User: This site mixes charged side chains with greasy ones across helices and loops, so a binder has to bury nonpolar surface without stranding a charge. The target is a DUF3090 family protein from an Acidimicrobiia bacterium, and the binder is a nanobody.

Target sequence: MSDPFRWRYGRVDRFFIGAIGPPGQRTFYLYLETASERAYFPFEKNQAKVMGEQSLELAANLGWEGDSPAVQEIVAQGTDLPTPLSETEILFRVSAISMRIDAEEEITMMLEGQSEEKVTFTITPRQLQAGAYMALQACRSGRPICRDCQLPQDPDGHYCPAGNGHRIPI

Starting nanobody: QVQLQESGGGLVEAGGSLRLSCLGSGLTPSLLLMGWFRQAPGKEREFVASIEPYVGRTNYADSVKGRFTISRDNAKNTVYLQMSSLKPEDTAVYYCAGINSDDDVVWGQGTQVTVSS

Here is the predicted structure of the unmutated complex.
Amino acid sequence: MSDPFRWRYGRVDRFFIGAIGPPGQRTFYLYLETASERAYFPFEKNQAKVMGEQSLELAANLGWEGDSPAVQEIVAQGTDLPTPLSETEILFRVSAISMRIDAEEEITMMLEGQSEEKVTFTITPRQLQAGAYMALQACRSGRPICRDCQLPQDPDGHYCPAGNGHRIPI
Amino acid sequence: QVQLQESGGGLVEAGGSLRLSCLGSGLTPSLLLMGWFRQAPGKEREFVASIEPYVGRTNYADSVKGRFTISRDNAKNTVYLQMSSLKPEDTAVYYCAGINSDDDVVWGQGTQVTVSS
């Protein structure tokens, strides 16, 4: 029986999640990088949110330290998701994401597309935690932060606990 | 559903120290920004300090810089506010808050801090 997987990357050097594009027209990507190539997998905002929330919950249940310097460094490296150099780096839109954790706490990720595309790769617990944080950060609405109260501002008004703003319907 | 609960408030003499805790429950790891706010009687609620839990970046109101320190322990789902060199004007109800991936704000119930002269 032939192997159904098209791409098997093994342990990746980088695993980032982010969005590229102007507000309201952003495309979410799973990004991976090996010694020889880069790959981008488009997916949906809701998939990013669910994966991020479930991955952070899993990390918390397993007692993984999310505030380690290594996780913070990965998050910093991933804040500017590289723009694809060519469309050949963009592979397939993800329809399903699954993961398996082995006894050594290595995580095997599987991405499936609608046309029987499949990719597997391996990440570390720190890469998963950083990726989950990046996914959730990318999901934020992009509302500006109020300089007075340090809370997000709504486009149609902002209740400011410091009392200098009111929600005003437009 | 994320819930936040403050503790550690109380009565302390001017110049003293106090540590507030904010314990989260539910999907607290999904909070991308957490912070402390305070409201004195007859005054508006004001920002005190914030932290991005996984990045570690902090921000402080000018009135508390050098005296207060925000920190977190993600394993315990807890954010701390270490208050030192307390002044009577620090007297307030202190609220913990968090911001999720939708930029919605979650508030705690508040804890009273009273600094006597």

How do the two meet?

Advisor: All structures and outcomes here are computed predictions, with nothing measured. Numbering is sequential along each chain and follows no antibody scheme. The binder's CDR1 and CDR2 loops lie against target helices bearing Leu56 and Tyr133. CDR3 meets the target's Lys49 and its loop from Arg140 to Arg143, while framework residues cover target Leu151. This starting design is the incumbent until a mutant beats it.

User: In CDR3, binder Asp102 forms a salt bridge with target Lys49 and a backbone hydrogen bond to Arg143. Would swapping the incumbent for the D102N mutant improve our hit?

Advisor: No, the prediction is a setback, and the mutant has no reliable pose. Asparagine keeps roughly the shape of aspartate but drops the charge, so the attraction to Lys49 probably matters.

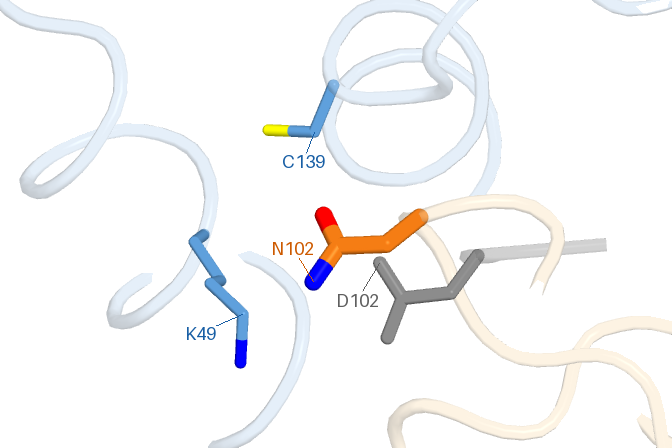
D102N near target Lys49 and Cys139, with the old side chain gray, the new one orange and target residues blue. Each close-up shows one of several predicted models, with close polar atoms joined by dashes; the text goes by what most predictions agree on, which may be fewer bonds.

User: Binder Ile99, also in CDR3, packs against target Pro152. If the incumbent acquires I99Q, which way does binding move?

Advisor: Downward, most likely, and the model cannot place the mutant with confidence. A polar amide is plausibly a poorer partner than a hydrocarbon for the proline ring.

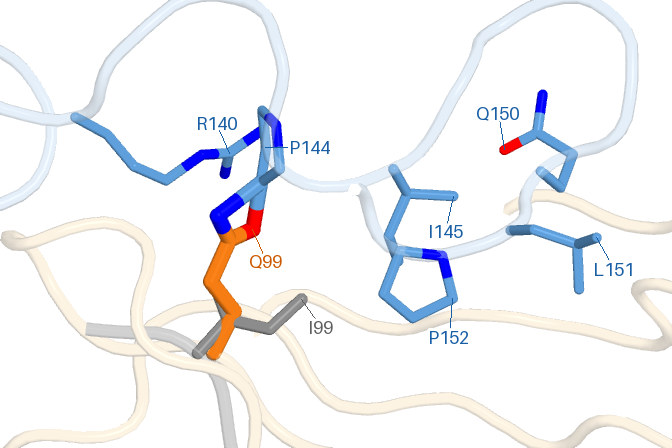
I99Q amid target Arg140, Gln150, Leu151 and Pro152.

User: Binder Arg57 in CDR2 has no lasting contact with the target. I need a binder at least as good as the incumbent. Does R57K clear that bar?

Advisor: Yes, it is predicted to surpass it, so this mutant becomes the incumbent. Lys57 keeps the positive charge and makes no consistent contact either, which leaves the gain unexplained.

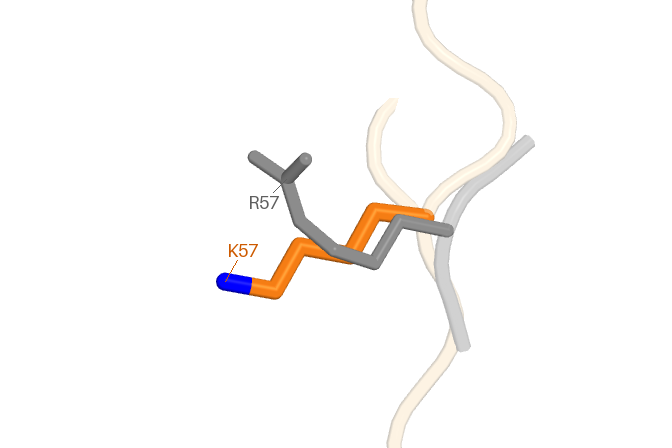
R57K, with no target residue close enough to draw.

User: Binder Leu27 in CDR1 grazes target Glu57. Binder Asp103 in CDR3 pairs with target Arg140 and Arg143, hydrogen-bonds to Ser141 and packs on Pro152. How do L27N and D103W together affect the bound state?

Advisor: The modelled bound state is greatly destabilised, with no trustworthy pose. Replacing a well-connected carboxylate with a bulky indole is the likelier cause, though this pair cannot separate the substitutions.

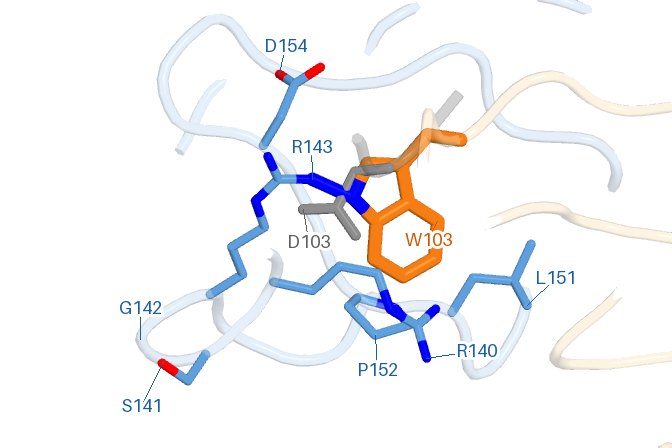
D103W beside target Arg140, Ser141, Arg143 and Pro152.

User: Near Leu27, binder Pro29 rests on the target's helical Leu56 and Ala60. Does the binder do better with L27I and P29Q?

Advisor: No, predicted binding is worse. Ile27 brushes Glu57 just as leucine does, while Gln29 keeps Leu56 but loses Ala60. A compact, rigid proline may suit this nonpolar patch better, but either substitution could be responsible.

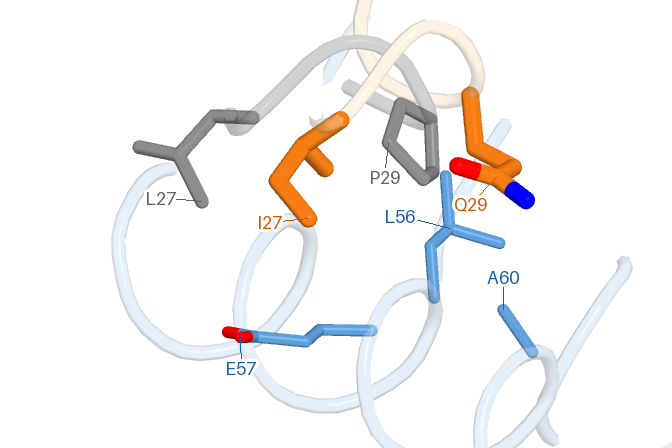
P29Q and L27I facing target Leu56, Glu57 and Ala60.

User: Back to binder Asp103, with its arginine partners and its bonds to Ser141. If the binder carries D103E, does binding get stronger?

Advisor: No, it is expected to weaken. Glu103 retains the salt bridges and hydrogen bonds and adds packing on Ser141, so no lost contact accounts for the drop. The longer, more flexible side chain may pay more to hold the same arrangement.

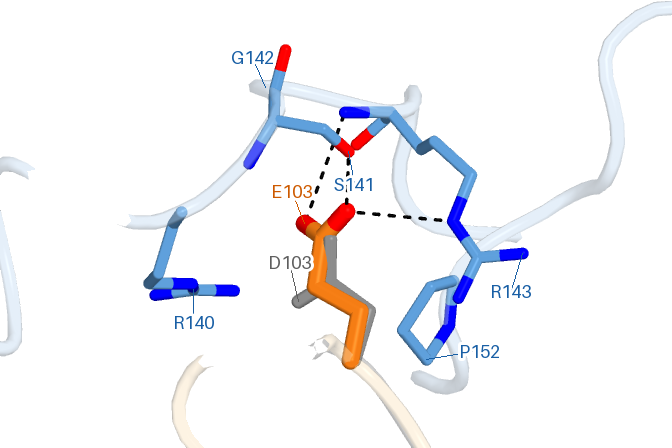
D103E with target Arg140, Ser141, Gly142, Arg143 and Pro152.

User: Binder Leu33 in CDR1 only skims target Gln150, and binder Lys57 has no regular partner. Would a mutant with L33R and K57R improve on the incumbent?

Advisor: No, it is a large predicted setback, and no convincing pose emerges. K57R simply restores the starting residue, so the size of the fall suggests that Arg33 adds harm of its own, perhaps by putting positive charge near target Arg140.

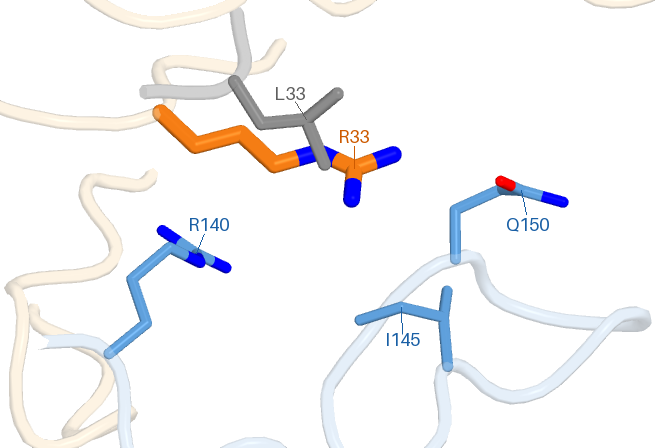
L33R near target Arg140, Ile145 and Gln150.

User: Binder Asn59 in CDR2 hydrogen-bonds to target Gln150, and in this incumbent Ile99 packs on both Leu151 and Pro152. Where would N59K with I99R send binding?

Advisor: Sharply downward, most likely, with the binder's placement left uncertain. Both substitutions add positive charge near an arginine-bearing loop, and Arg99 would face a nonpolar patch. Either could be costly.

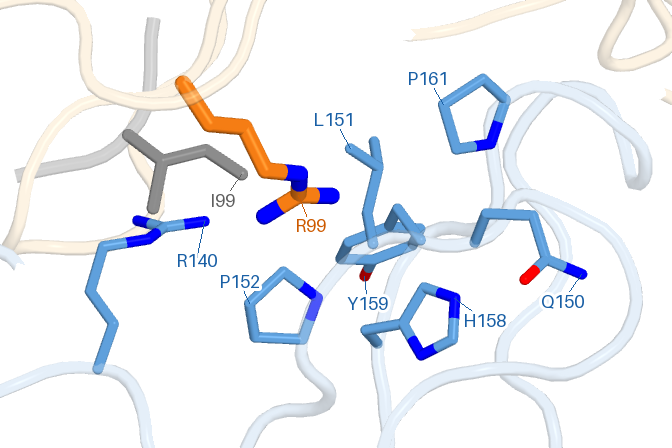
I99R among target Arg140, Gln150, Leu151 and Pro152.

User: Consider binder Asp103 again, held by target Arg140, Ser141 and Arg143. Is the D103T mutant at least as good as the incumbent?

Advisor: No, it falls far short in the prediction and lacks a dependable pose. Threonine can hydrogen-bond but cannot form salt bridges. Since glutamate costs less, negative charge appears central here.

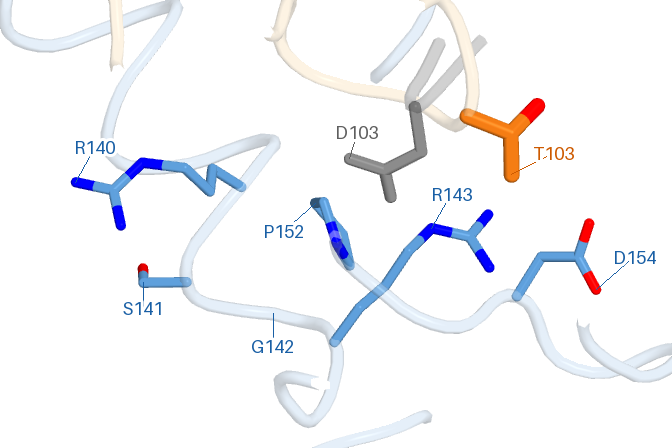
D103T beside target Arg140, Ser141, Arg143 and Pro152.

User: Binder Val55 in CDR2 packs on target Val75 and Tyr133, and binder Ser101 in CDR3 on Leu136. What is the impact of V55L plus S101A on the bound state?

Advisor: The computed bound state is essentially as stable as before, and the incumbent stays. Leu55 keeps Val75 but loses Tyr133, while Ala101 still meets Leu136. The serine hydroxyl seems dispensable, unless opposing effects cancel.

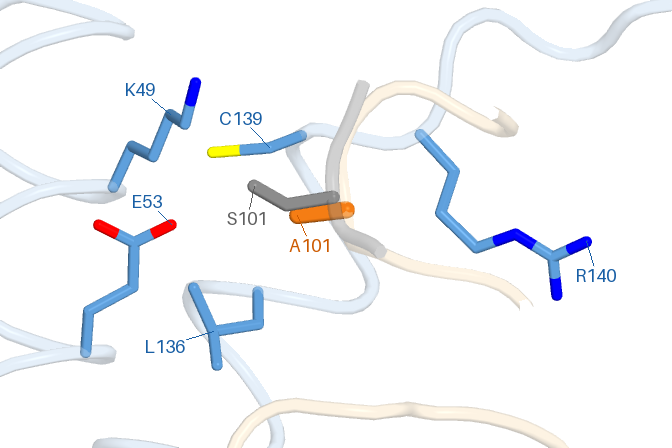
S101A near target Lys49, Glu53, Leu136 and Arg140.

User: Binder Gly56 in CDR2 lightly touches target Gln72, and Asp102 pairs with Lys49. Does the binder bind better with G56H and D102W?

Advisor: No, the model has it binding far worse and settles on no pose. Like asparagine, tryptophan at 102 gives up the charge that complements Lys49. Histidine might also crowd the glycine's place in the loop, so the blame cannot be divided.

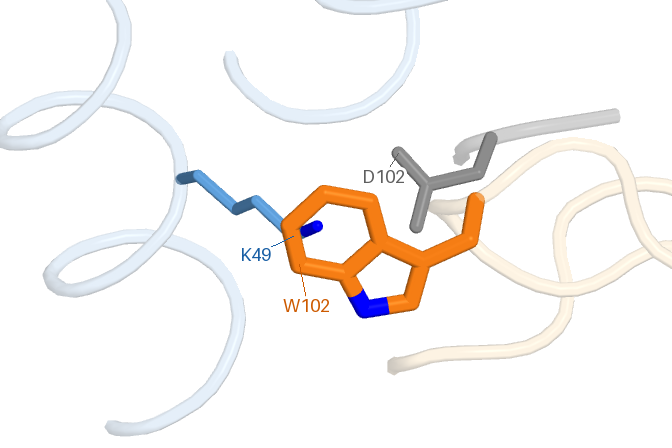
D102W near target Lys49, with the mutant overlaid on the incumbent's pose.

User: Binder Ile99 lies on Leu151 and Pro152, next to the arginine loop that holds Asp103. Would I99L together with D103E strengthen binding?

Advisor: No, predicted binding stays about the same, and neither substitution is kept. Leu99 packs on Pro152 but not Leu151. Glu103 keeps both salt bridges, and its hydrogen bond to the Ser141 backbone shifts to Gly142. Because D103E alone is worse, leucine may be compensating, although the contacts do not show how.

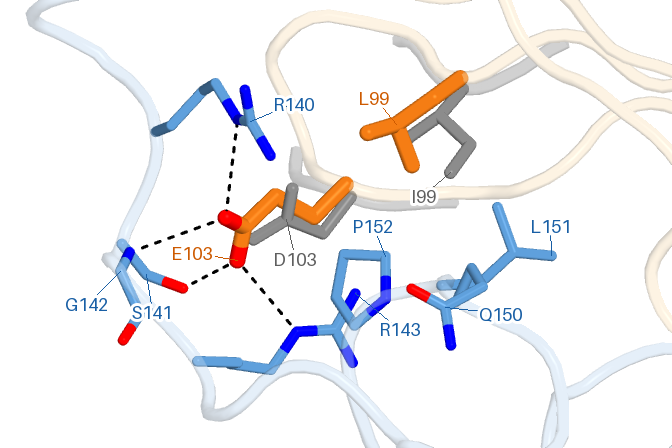
D103E and I99L with target Arg140, Gly142, Arg143, Leu151 and Pro152.

User: Now take D103W alone, replacing the binder aspartate that bridges to Arg140 and Arg143. Would that swap improve our hit?

Advisor: No, the model gives a severe setback and no credible pose. This substitution is therefore enough for a large loss without L27N. As with threonine, the missing charge is the probable cause, and the ring's bulk may add to it.

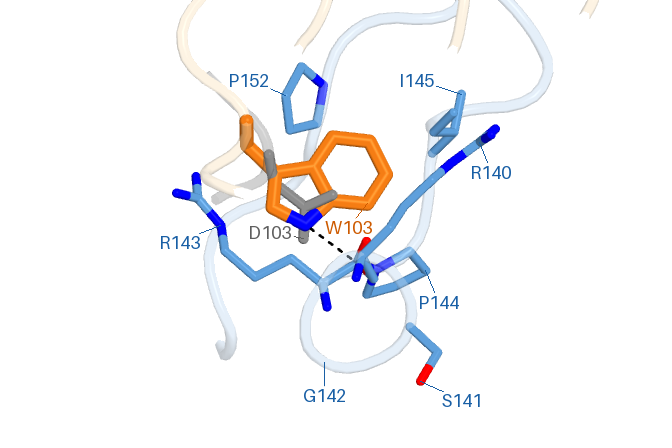
D103W against target Arg140, Ser141, Arg143 and Pro152.

User: Binder Ser30 in CDR1 makes glancing contact with target Glu53, Leu56 and Leu136. Supposing the incumbent acquires S30Y, which direction does binding take?

Advisor: Downward, most likely. Tyr30 packs on Leu56, but the neighbouring binder Pro29 loses both Leu56 and Ala60. The large ring seems to displace packing that is already in place.

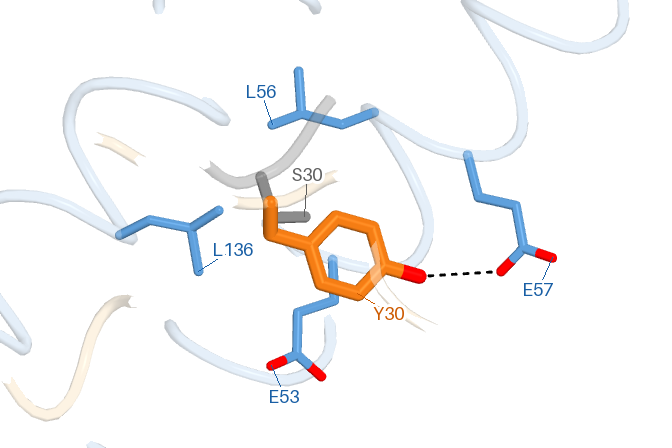
S30Y facing target Glu53, Leu56, Glu57 and Leu136.

User: Binder Leu33 just reaches Gln150, and Ser101 sits against Leu136. Does a mutant with L33F and S101F at least match the incumbent?

Advisor: No, it is predicted to fall well short, and its pose is unresolved. Position 101 appears to accept alanine, so a phenyl ring may simply be too big there, but crowding at 33 is also possible.

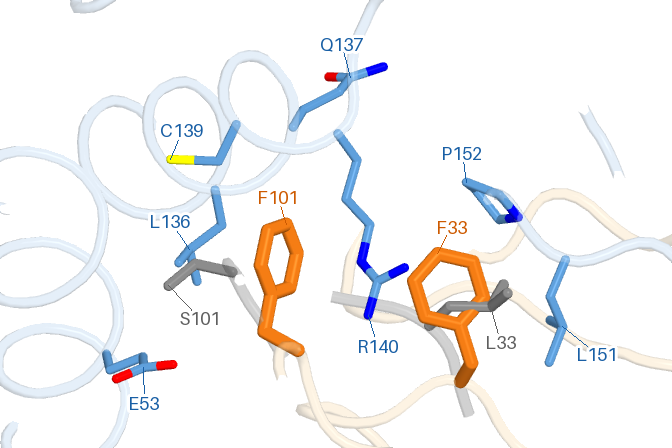
S101F and L33F near target Leu136, Arg140, Leu151 and Pro152.

User: Binder Pro29 covers Leu56 and Ala60, while binder Tyr54 in CDR2 packs on target Leu56, Gly66 and Tyr133. How would you characterise the effect of P29M with Y54I?

Advisor: The predicted bound state is heavily destabilised, and no firm pose remains. Both replacements are hydrophobic, so greasiness alone seems insufficient. The loss of proline's rigidity, tyrosine's broad ring or both could explain it.

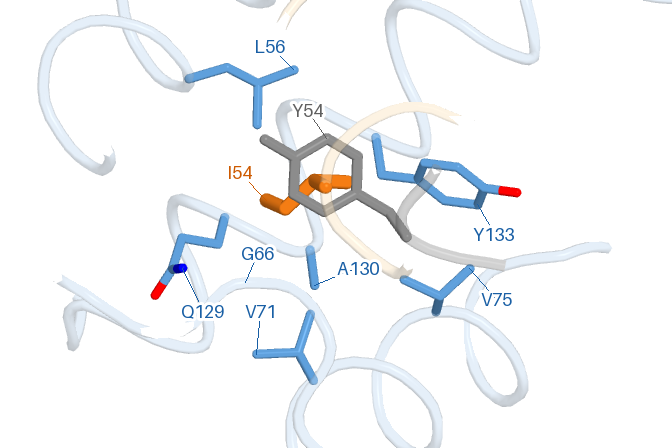
Y54I among target Leu56, Gly66, Val75 and Tyr133.

User: Binder Leu33 and Asn59 both meet target Gln150, by a faint touch and a hydrogen bond respectively. Is binding better with L33I and N59L?

Advisor: Yes, predicted binding is far better, and this mutant becomes the incumbent, with Lys57 retained. Leu59 packs on Gln150 in place of the hydrogen bond, and Ile33 brushes Arg140.

Elsewhere, binder Asp104 gains a salt bridge with Arg143, Pro53 a backbone hydrogen bond to Gln72, and Glu44 packing on Pro161. Binder Leu32 loses Gln137, and Arg45 loses a backbone bond to Ala162. Such scattered changes suggest that the nanobody settles a little differently, and neither substitution can take the credit alone.

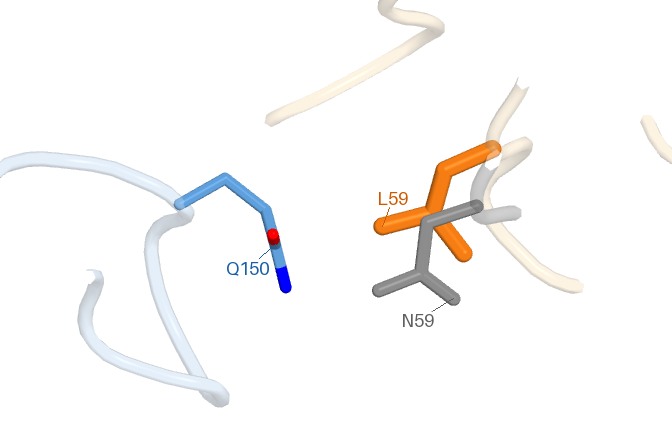
N59L beside target Gln150.

User: Binder Pro53 in CDR2 now has that backbone hydrogen bond to Gln72. With P53G, would binding get stronger?

Advisor: No, it is expected to weaken greatly. The Gly53 backbone bonds to target Tyr133 instead, and binder Leu32 regains Gln137, but Pro29 loses Ala60. Proline restricts the backbone while glycine frees it, so CDR2 probably loses a useful shape.

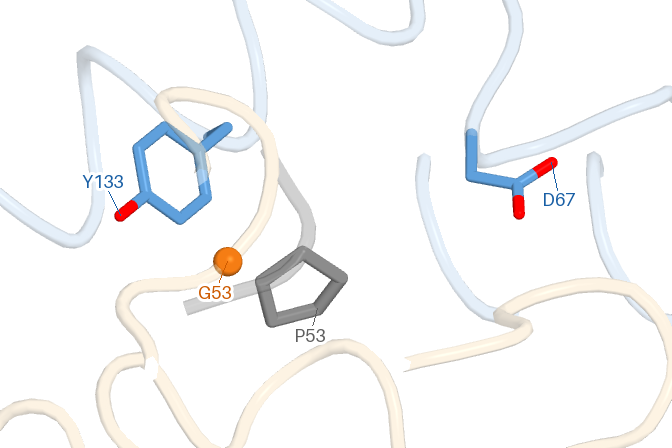
P53G near target Asp67 and Tyr133.

User: Which design comes out best overall?

Advisor: The one carrying L33I, R57K and N59L. It is predicted to bind far better than the start, though confidence in its interface is only moderate.

Final nanobody: QVQLQESGGGLVEAGGSLRLSCLGSGLTPSLLIMGWFRQAPGKEREFVASIEPYVGKTLYADSVKGRFTISRDNAKNTVYLQMSSLKPEDTAVYYCAGINSDDDVVWGQGTQVTVSS

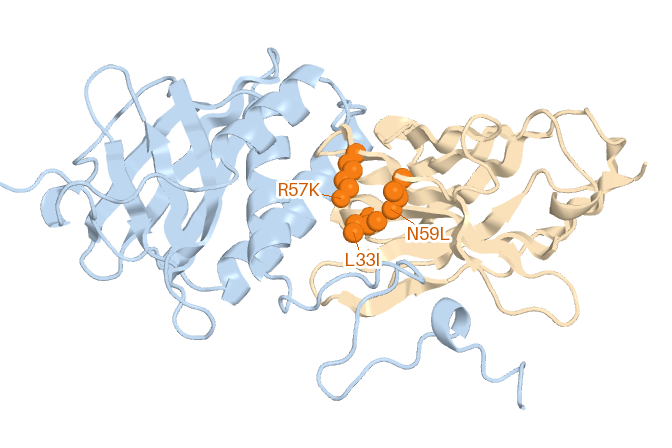
The whole final complex, with the target pale blue, the binder pale orange and side chains that differ from the start as orange spheres.

User: What does this target want from a binder?

Advisor: The predictions favor an acidic CDR3, with Asp102 facing target Lys49, Asp103 in the loop from Arg140 to Arg143, and Asp104 reaching Arg143. Glutamate at 103 holds level only alongside Leu99.

Around those charges they favor fitted nonpolar packing. That means an aliphatic residue at binder position 99 against target Pro152, a small one at 101 against Leu136, and Ile33 combined with Leu59, which lies on Gln150. Binder Pro29 and Tyr54 cover the helical patch around Leu56 and Tyr133, although their support comes from paired substitutions. Pro53 appears to shape CDR2, and lysine beats arginine at 57 for no visible reason. Binder Leu32, Phe37, Phe47, Val105 and Trp107 also pack on the target but are untested.

The predictions argue against removing the charge at 102 or 103, or putting glutamine at 99, tyrosine at 30 or glycine at 53. Less certainly, because the substitutions come in pairs, they disfavor positive charge at 33, 59 or 99 and large rings at 33, 56 or 101.